The target was the lipoprotein SmpA/OmlA domain-containing protein from unclassified Candidatus Omnitrophota.

Target sequence: MIPLRRKCLLVAAAALFLSGCAKLQHLDQLLTLKDLSEEQERLHQHVKKQDDRFKALLGAVEDKTIGRYADERKILKNFGEPVYREEMAQGNQKFNRWTYRYTTRFFDSPKVYLYLDSSGHLLRWELIGGEHGTIQ

Starting minibinder sequence: SRRALRRMSRRQLRRYLKFKIFYLSSFSLPEEQWEVIEEILEEIKEEEDDDILIEKIRKKLKKYAKKVKNPKARKEIMKVIKILA

Folding the sequences together gives this model.
């Protein structure tokens, strides 16, 4: 006997599957002007957050408190992701250089380079083009 | 999609594109590649035709995506290309 419960489960499974397919087919149609405006607001907040975090990093460099954030976990927690990470070598020493800048500015932005060893400890930093001209 | 973007006012479209490009610039882009981003931002200012602008940006991002080694950054660039398609 193909039990009545197994037939109902097959129908229910097919219905759920068809509902999922309908949602996928409508995904592009759900991108309304309202949805785009909401995405634009999320993008604006993301960019603002990243730039505020960089401003905090600049403040820490200016106040000479950057040493309190002496490892990569603390740096990421307080200042977020760098815009670029690069493995570098100088002689026999390998290290990572993290580049921070304003998201909304590029070549005319002040830049902070953080240099971390392979264990994630902050070795040194540089401020390039800052309004206060602080370099450490 | 491009169909949804065409429903935006001209000003809304350019603000949306500008902030999408700022968002992309927050991912692992080496300094040498910031020129591509600035070129796109300049097109957003200068190109008056919405469809021509979208296509110019899409083409520049496609060329750039081929050069990007970081998989996460490439994925984000490809997402924007799809929105502009």
């Amino acid at each position: 006997m193909i039990p009545l419960r197994r037939k109902c489960l097959l129908v229910a499974a097919a219905a759920l599957f068809l509902s999922g397919c309908a949602k996928l087919q409508h995904l592009d149609q759900l991108l309304t002007l309202k949805d785009l405006s909401e995405e634009q607001e999320r993008l604006h907040q993301h960019v603002k957050k990243q730039d505020d975090r960089f401003k905090a990093l600049l403040g820490a460099v200016e106040d000479k408190t950057i040493g309190r954030y002496a490892d990569e976990r603390k740096i990421l927690k307080n200042f977020g992701e760098p815009v670029y990470r690069e493995e570098m070598a100088q002689g026999n020493q390998k290290f990572n250089r993290w580049t921070y800048r304003y998201t909304t500015r590029f070549f005319d932005s002040p830049k902070v380079y953080l240099y971390l060893d392979s264990s994630g400890h902050l070795l040194r930093w540089e401020l390039i083009g800052g309004e206060h001209g602080t370099i450490q | 999609s491009r169909r949804a973007l065409r429903r935006m006012s001209r000003r809304q479209l350019r603000r949306y594109l500008k902030f999408k490009i700022f968002y992309l610039s927050s991912f692992s882009l080496p300094e040498e590649q910031w020129e591509v981003i600035e070129e796109i931002l300049e097109e957003i200012k200068e190109e008056e035709d919405d469809d021509i602008l979208i296509e110019k940006i899409r083409k520049k991002l496609k060329k750039y995506a081929k050069k990007v080694k970081n998989p996460k950054a490439r994925k984000e660039i490809m997402k924007v290309i799809k929105i502009l398609a």

All structures were predicted, and every effect on binding was computed from those models rather than measured.

The first round made Arg15Asp + Phe19Thr in the binder and scored below the starting design, which remained the reference. Arg15 had hydrogen-bonded to target His44, whereas Asp15 made a backbone hydrogen bond with target Gln40. Phe19 had rested against Leu43, His44 and Val47 of the target helix; the smaller, polar Thr19 picked up Gln40 but no longer reached Val47. Binder Tyr16 also lost its hold on target Glu39. Either substitution could have caused the decline.

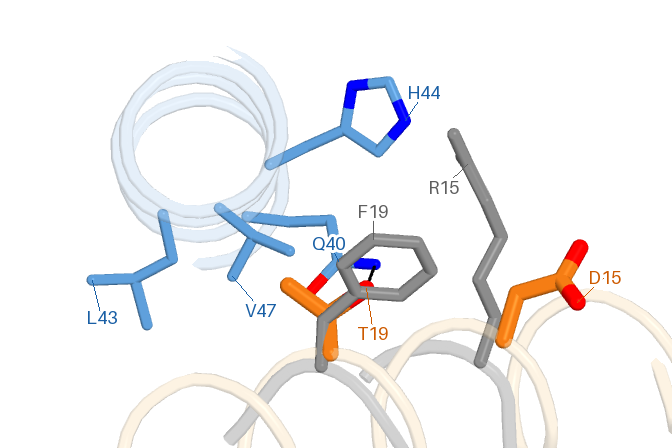
Binder Arg15Asp + Phe19Thr, with old side chains in gray, new ones in orange, and target Gln40, Leu43, His44 and Val47 in blue. Throughout, dashed lines are the polar contacts of just the one model drawn; the text counts only contacts that most of the models share.

Lys20Phe, in round two, underperformed the reference by a wide margin in silico. Binder Lys20 had formed a salt bridge with target Glu39 while lying against target Leu43. The variant could not be placed reliably on the target, so its contacts were unknown, but an uncharged ring cannot supply that salt bridge, a plausible reason for the drop.

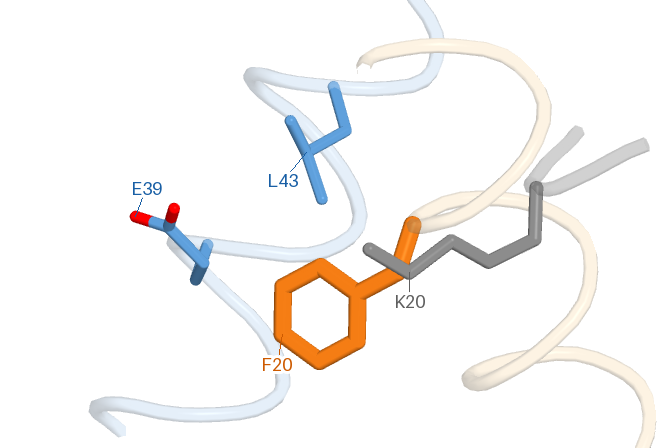
Binder Lys20Phe beside target Glu39 and Leu43.

Round three tried Phe19Arg and scored far below the reference. The prediction gave no dependable arrangement of the two chains. Binder Phe19 had covered target Leu43 and Val47, and a charged guanidinium group probably suited that nonpolar patch poorly.

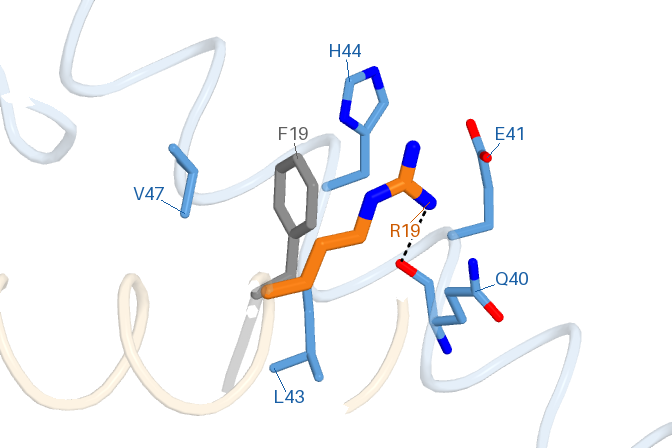
Binder Phe19Arg with target Gln40, Glu41, Leu43, His44 and Val47.

With Leu29Lys + Glu35His, round four fell far below the reference. Binder Leu29 had shared a main-chain hydrogen bond with Val83 on a target strand, and binder Glu35 had leaned on target Phe107. The modelled complex was too uncertain to show what replaced these contacts or which substitution did the damage.

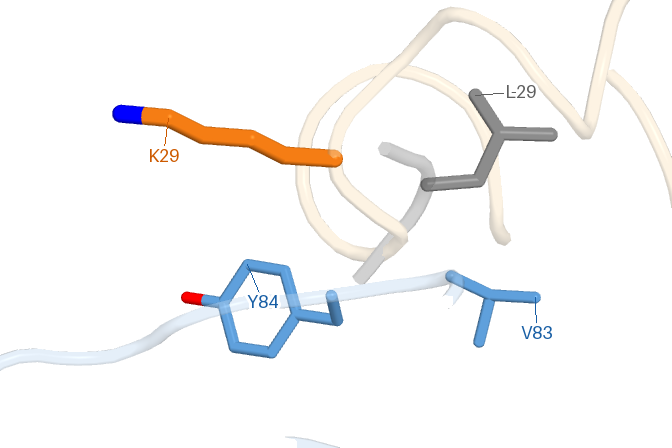
Binder Leu29Lys near target Val83 and Tyr84.

Round five, Phe19Leu + Ile83Lys, outperformed the starting design in silico and became the reference. Binder Leu19 kept a hydrophobic side chain against target Leu43 and His44, touching Gln40 in place of Val47. In the binder's fifth helix, Ile83 had only grazed target Glu39, whereas Lys83 formed a salt bridge with it. Binder Arg15 lost its hydrogen bond to target His44, and binder Tyr16 its contact with target Gln40. The added charge pair may have helped, although neither substitution was tested alone.

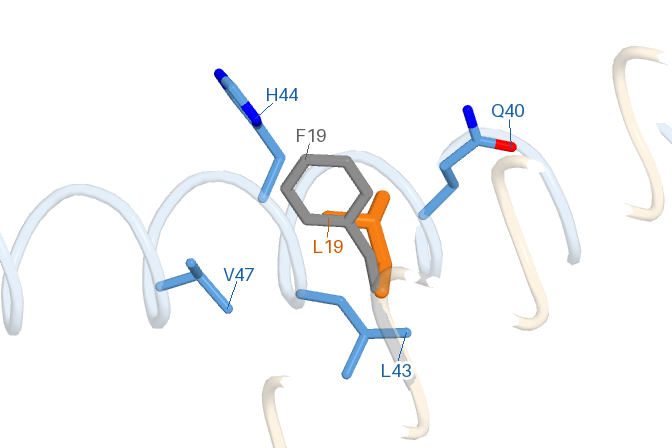
Binder Phe19Leu with target Gln40, Leu43, His44 and Val47.

Trp34Gln scored below the new reference in round six. From the binder's third helix, Trp34 had spread across target Thr99, Arg101, Phe106, Phe107 and Lys111; Gln34 retained only Phe107. The broad indole ring, which can pack against both aromatic rings and long basic side chains, apparently filled a space that glutamine could not.

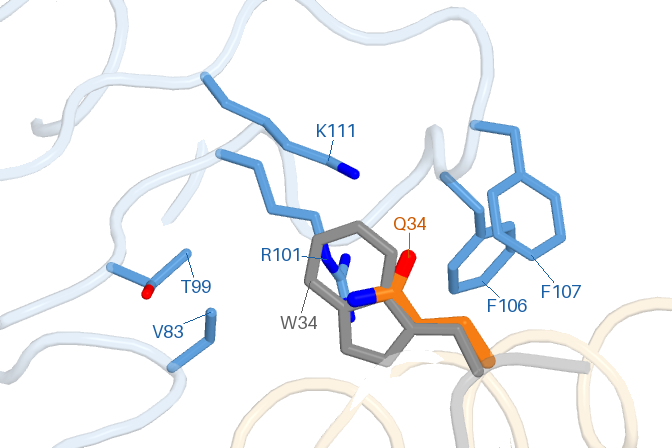
Binder Trp34Gln among target Val83, Thr99, Arg101, Phe106, Phe107 and Lys111.

Round seven introduced Lys20Arg, which scored above the reference and was carried forward. Like the lysine, binder Arg20 paired with target Glu39 and lay against target Leu43. Elsewhere, binder Glu31 met target Phe107 and binder Glu38 approached the similarly charged target Asp108, while binder Leu19 and Trp34 left target Gln40 and Thr99, respectively. Arginine's longer reach and wider charged head may have improved the salt bridge, though the contacts alone did not explain the gain.

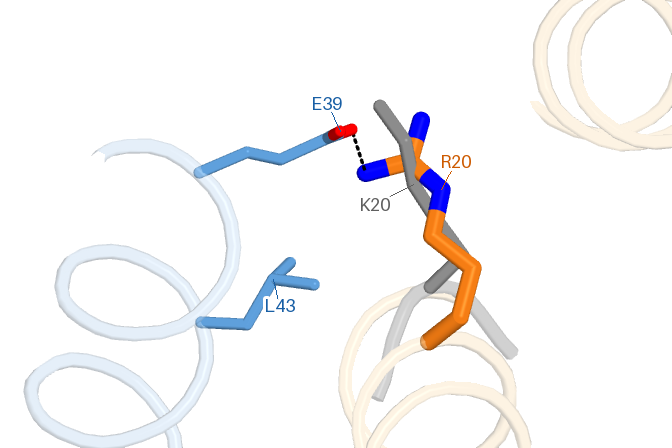
Binder Lys20Arg beside target Glu39 and Leu43.

Arg20Ile + Ser25Ala + Trp34Glu, combined in round eight, underperformed in silico. Binder Ile20 gave up the salt bridge to target Glu39 and scarcely reached Leu43. Binder Ala25 preserved serine's backbone hydrogen bond to target Arg101 and its contact with Phe106. Binder Glu34 still touched target Phe106 and Phe107 and replaced tryptophan's packing against Arg101 and Lys111 with salt bridges. Those new charge pairs seemingly could not offset what the combination removed.

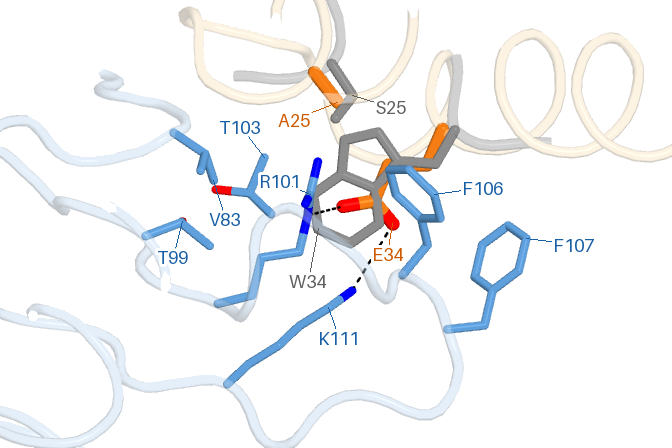
Binder Ser25Ala + Trp34Glu with target residues including Arg101, Phe106, Phe107 and Lys111.

In round nine, Phe22Tyr + Ser28Gly + Leu29Ile scored above the reference and replaced it. Binder Tyr22 sat against target Val47, Thr103, Thr104 and Phe106, just as phenylalanine had. In the binder loop, Gly28 kept serine's main-chain hydrogen bond with target Val83, and Ile29, like leucine, only brushed target Val83 and Tyr84. Binder Glu31 traded target Phe107 for a salt bridge with Lys111, while binder Ser26 lost its hydrogen bond to target His46. Glycine might have eased the loop's geometry, but no single substitution could be credited.

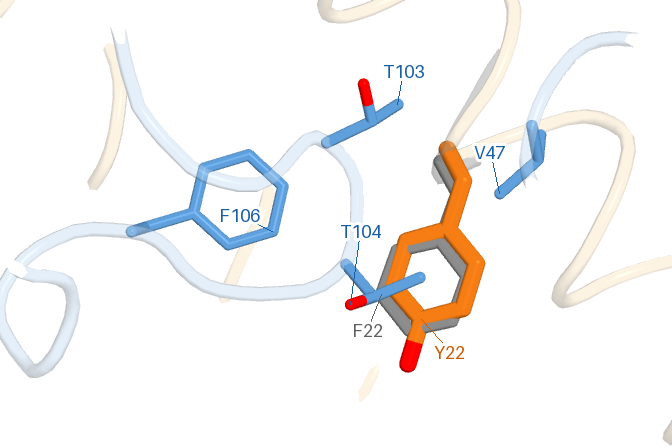
Binder Phe22Tyr with target Val47, Thr103, Thr104 and Phe106.

Round ten brought Leu5Lys + Arg20Phe + Glu31Thr and landed far below the reference. Binder Leu5 had touched target Leu36, and binder Glu31 had bonded to target Lys111 and Tyr113; neither replacement found a lasting partner. Binder Phe20 lost the salt bridge to target Glu39 and hardly met Leu43. The backbone hydrogen bond from binder Ser25 to target Arg101 also went. New hydrogen bonds from binder Gln12 and Ser26 to target Gln40 and His46 apparently did not compensate.

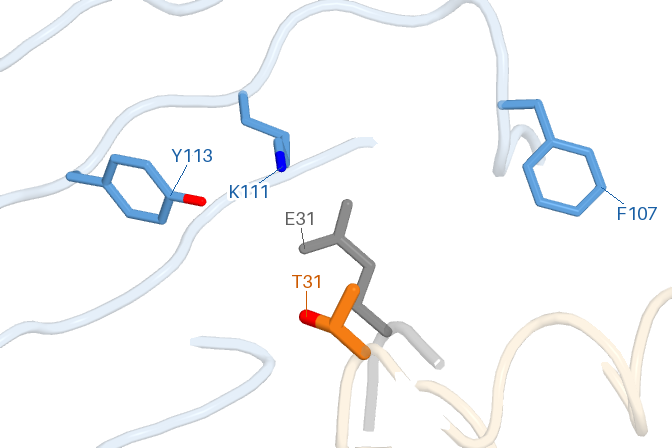
Binder Glu31Thr near target Phe107, Lys111 and Tyr113.

Tyr16Glu + Ser25Tyr underperformed severely in silico in round eleven, and no trustworthy binding geometry emerged. Binder Tyr16 had lain across target Leu36, Glu39 and Gln40, hydrogen-bonding to Glu39, while the small binder Ser25 had sat against target Arg101 and Phe106. A glutamate could have repelled Glu39, and a bulky tyrosine could have crowded the target loop, but both explanations remained conjecture.

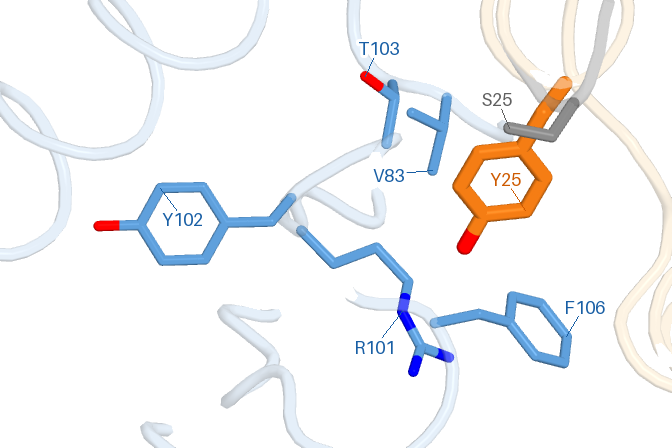
Binder Ser25Tyr with target Val83, Arg101, Tyr102, Thr103 and Phe106.

Round twelve tested Tyr16Trp, which scored below the reference. Binder Trp16 kept tyrosine's contact with target Gln40 but lost Leu36 and Glu39, including the hydrogen bond. Binder Leu5 also parted from target Leu36, although binder Leu19 and Arg20 gained contacts along the same helix. Tyrosine's shape and hydroxyl therefore seemed to matter more here than aromatic size.

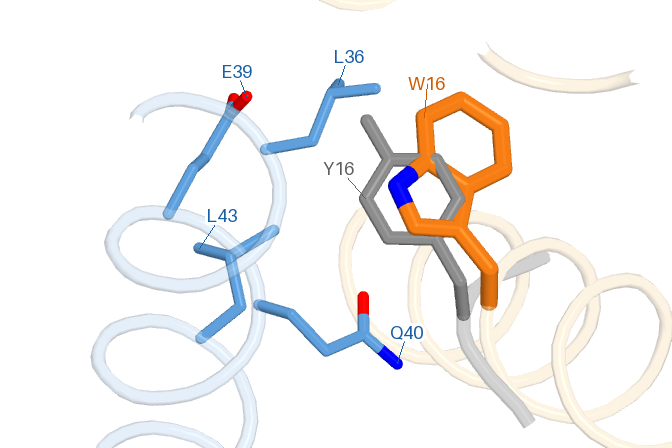
Binder Tyr16Trp with target Leu36, Glu39, Gln40 and Leu43.

In round thirteen, Glu38Asp underperformed the reference in silico. Binder Glu38 had rested on target Phe106 and Phe107, close to the negative target Asp108. Asp38, shorter by a methylene, avoided that like-charge approach but also lost Phe106, suggesting that reaching the ring was worth more than relieving the repulsion.

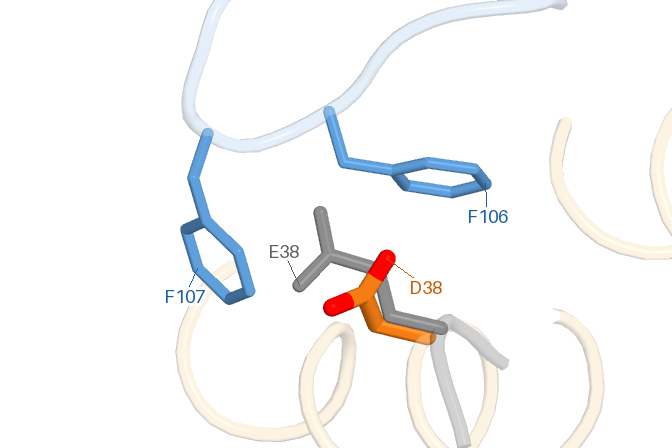
Binder Glu38Asp beside target Phe106 and Phe107.

Ser26Asp lifted the design above the reference in round fourteen and was kept. Binder Ser26 had made only glancing contact with target His46, Pro82, Val83 and Thr103. Asp26 hydrogen-bonded to His46 and Thr103 and settled against the threonine. Its carboxylate probably reached donors that the short serine could not hold steadily, linking the binder to both the target's helix and its loop.

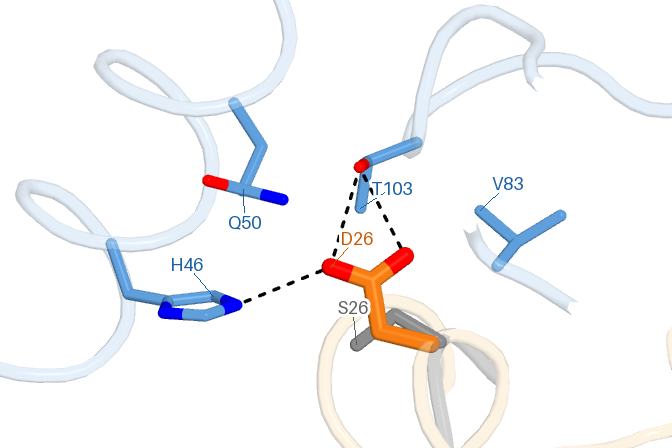
Binder Ser26Asp among target His46, Gln50, Val83 and Thr103.

Round fifteen paired Gln12Arg + Leu24Ile, outperformed the reference in silico and took its place. Binder Gln12 had skimmed target Gln40, and Arg12 only skimmed Ser37 and Gln40. Neither leucine nor isoleucine at binder position 24 touched the target consistently, so the contacts left this gain unexplained.

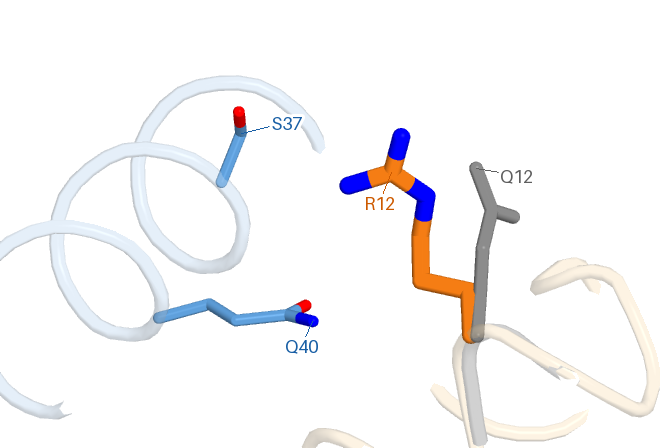
Binder Gln12Arg near target Ser37 and Gln40.

Leu41Ile scored about level with the reference in round sixteen and was not adopted. Binder Leu41 had touched target Phe106, whereas the beta-branched Ile41 had no persistent target contact. Binder Glu31 regained target Phe107, and binder Tyr22 lost target Val47. Either these shifts balanced out or the leucine's contact was of little consequence.

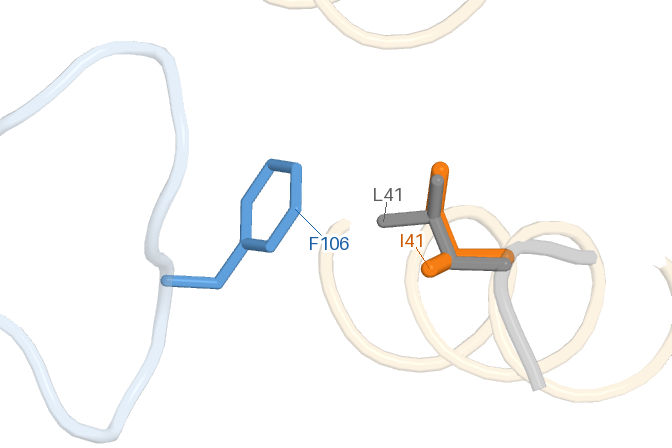
Binder Leu41Ile beside target Phe106.

The best design overall came from round fifteen and carried Gln12Arg + Phe19Leu + Lys20Arg + Phe22Tyr + Leu24Ile + Ser26Asp + Ser28Gly + Leu29Ile + Ile83Lys. It scored far above the starting design, and its interface was predicted with confidence.

Final minibinder sequence: SRRALRRMSRRRLRRYLKLRIYYISDFGIPEEQWEVIEEILEEIKEEEDDDILIEKIRKKLKKYAKKVKNPKARKEIMKVIKKLA

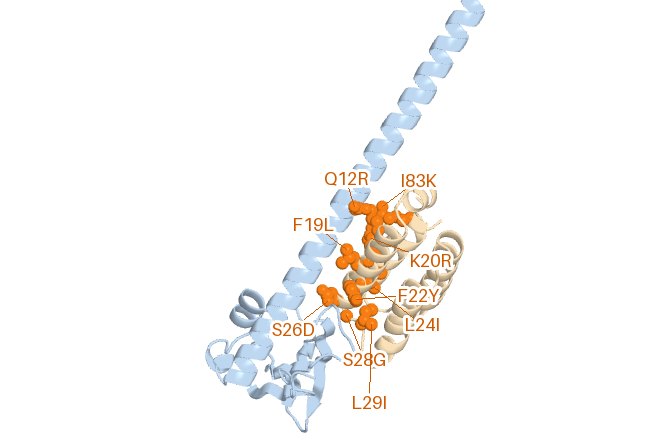
The whole final complex, with the target in pale blue, the binder in pale orange, and side chains that differ from the start as orange spheres.

Along the target helix, the predictions favored nonpolar cover for Leu36, Leu43 and Val47, with positive charge beside Glu39. On the binder, that meant tyrosine rather than tryptophan at 16, a hydrophobic residue such as leucine at 19, and a basic residue at 20, preferably arginine. Binder Lys83 also paired with target Glu39, though its benefit was never isolated, and binder Tyr23, never varied, covered target Leu43 and His46.

Around the target's strands and its Phe106 and Phe107 loop, the favored binder had an aromatic ring at 22, a small residue at 25, a hydrogen-bonding aspartate at 26, tryptophan at 34 and glutamate's reach at 38. It also kept a main-chain bond from Gly28 to target Val83 and a salt bridge from Glu31 to target Lys111.

Single substitutions argued against arginine at binder position 19, phenylalanine at 20, and smaller side chains at 34 or 38. Acidic residues at 15 or 16, bulk at 25, lysine at 5 or 29, threonine at 31 and histidine at 35 were disfavored only in combinations, so the predicted case for avoiding each was weaker.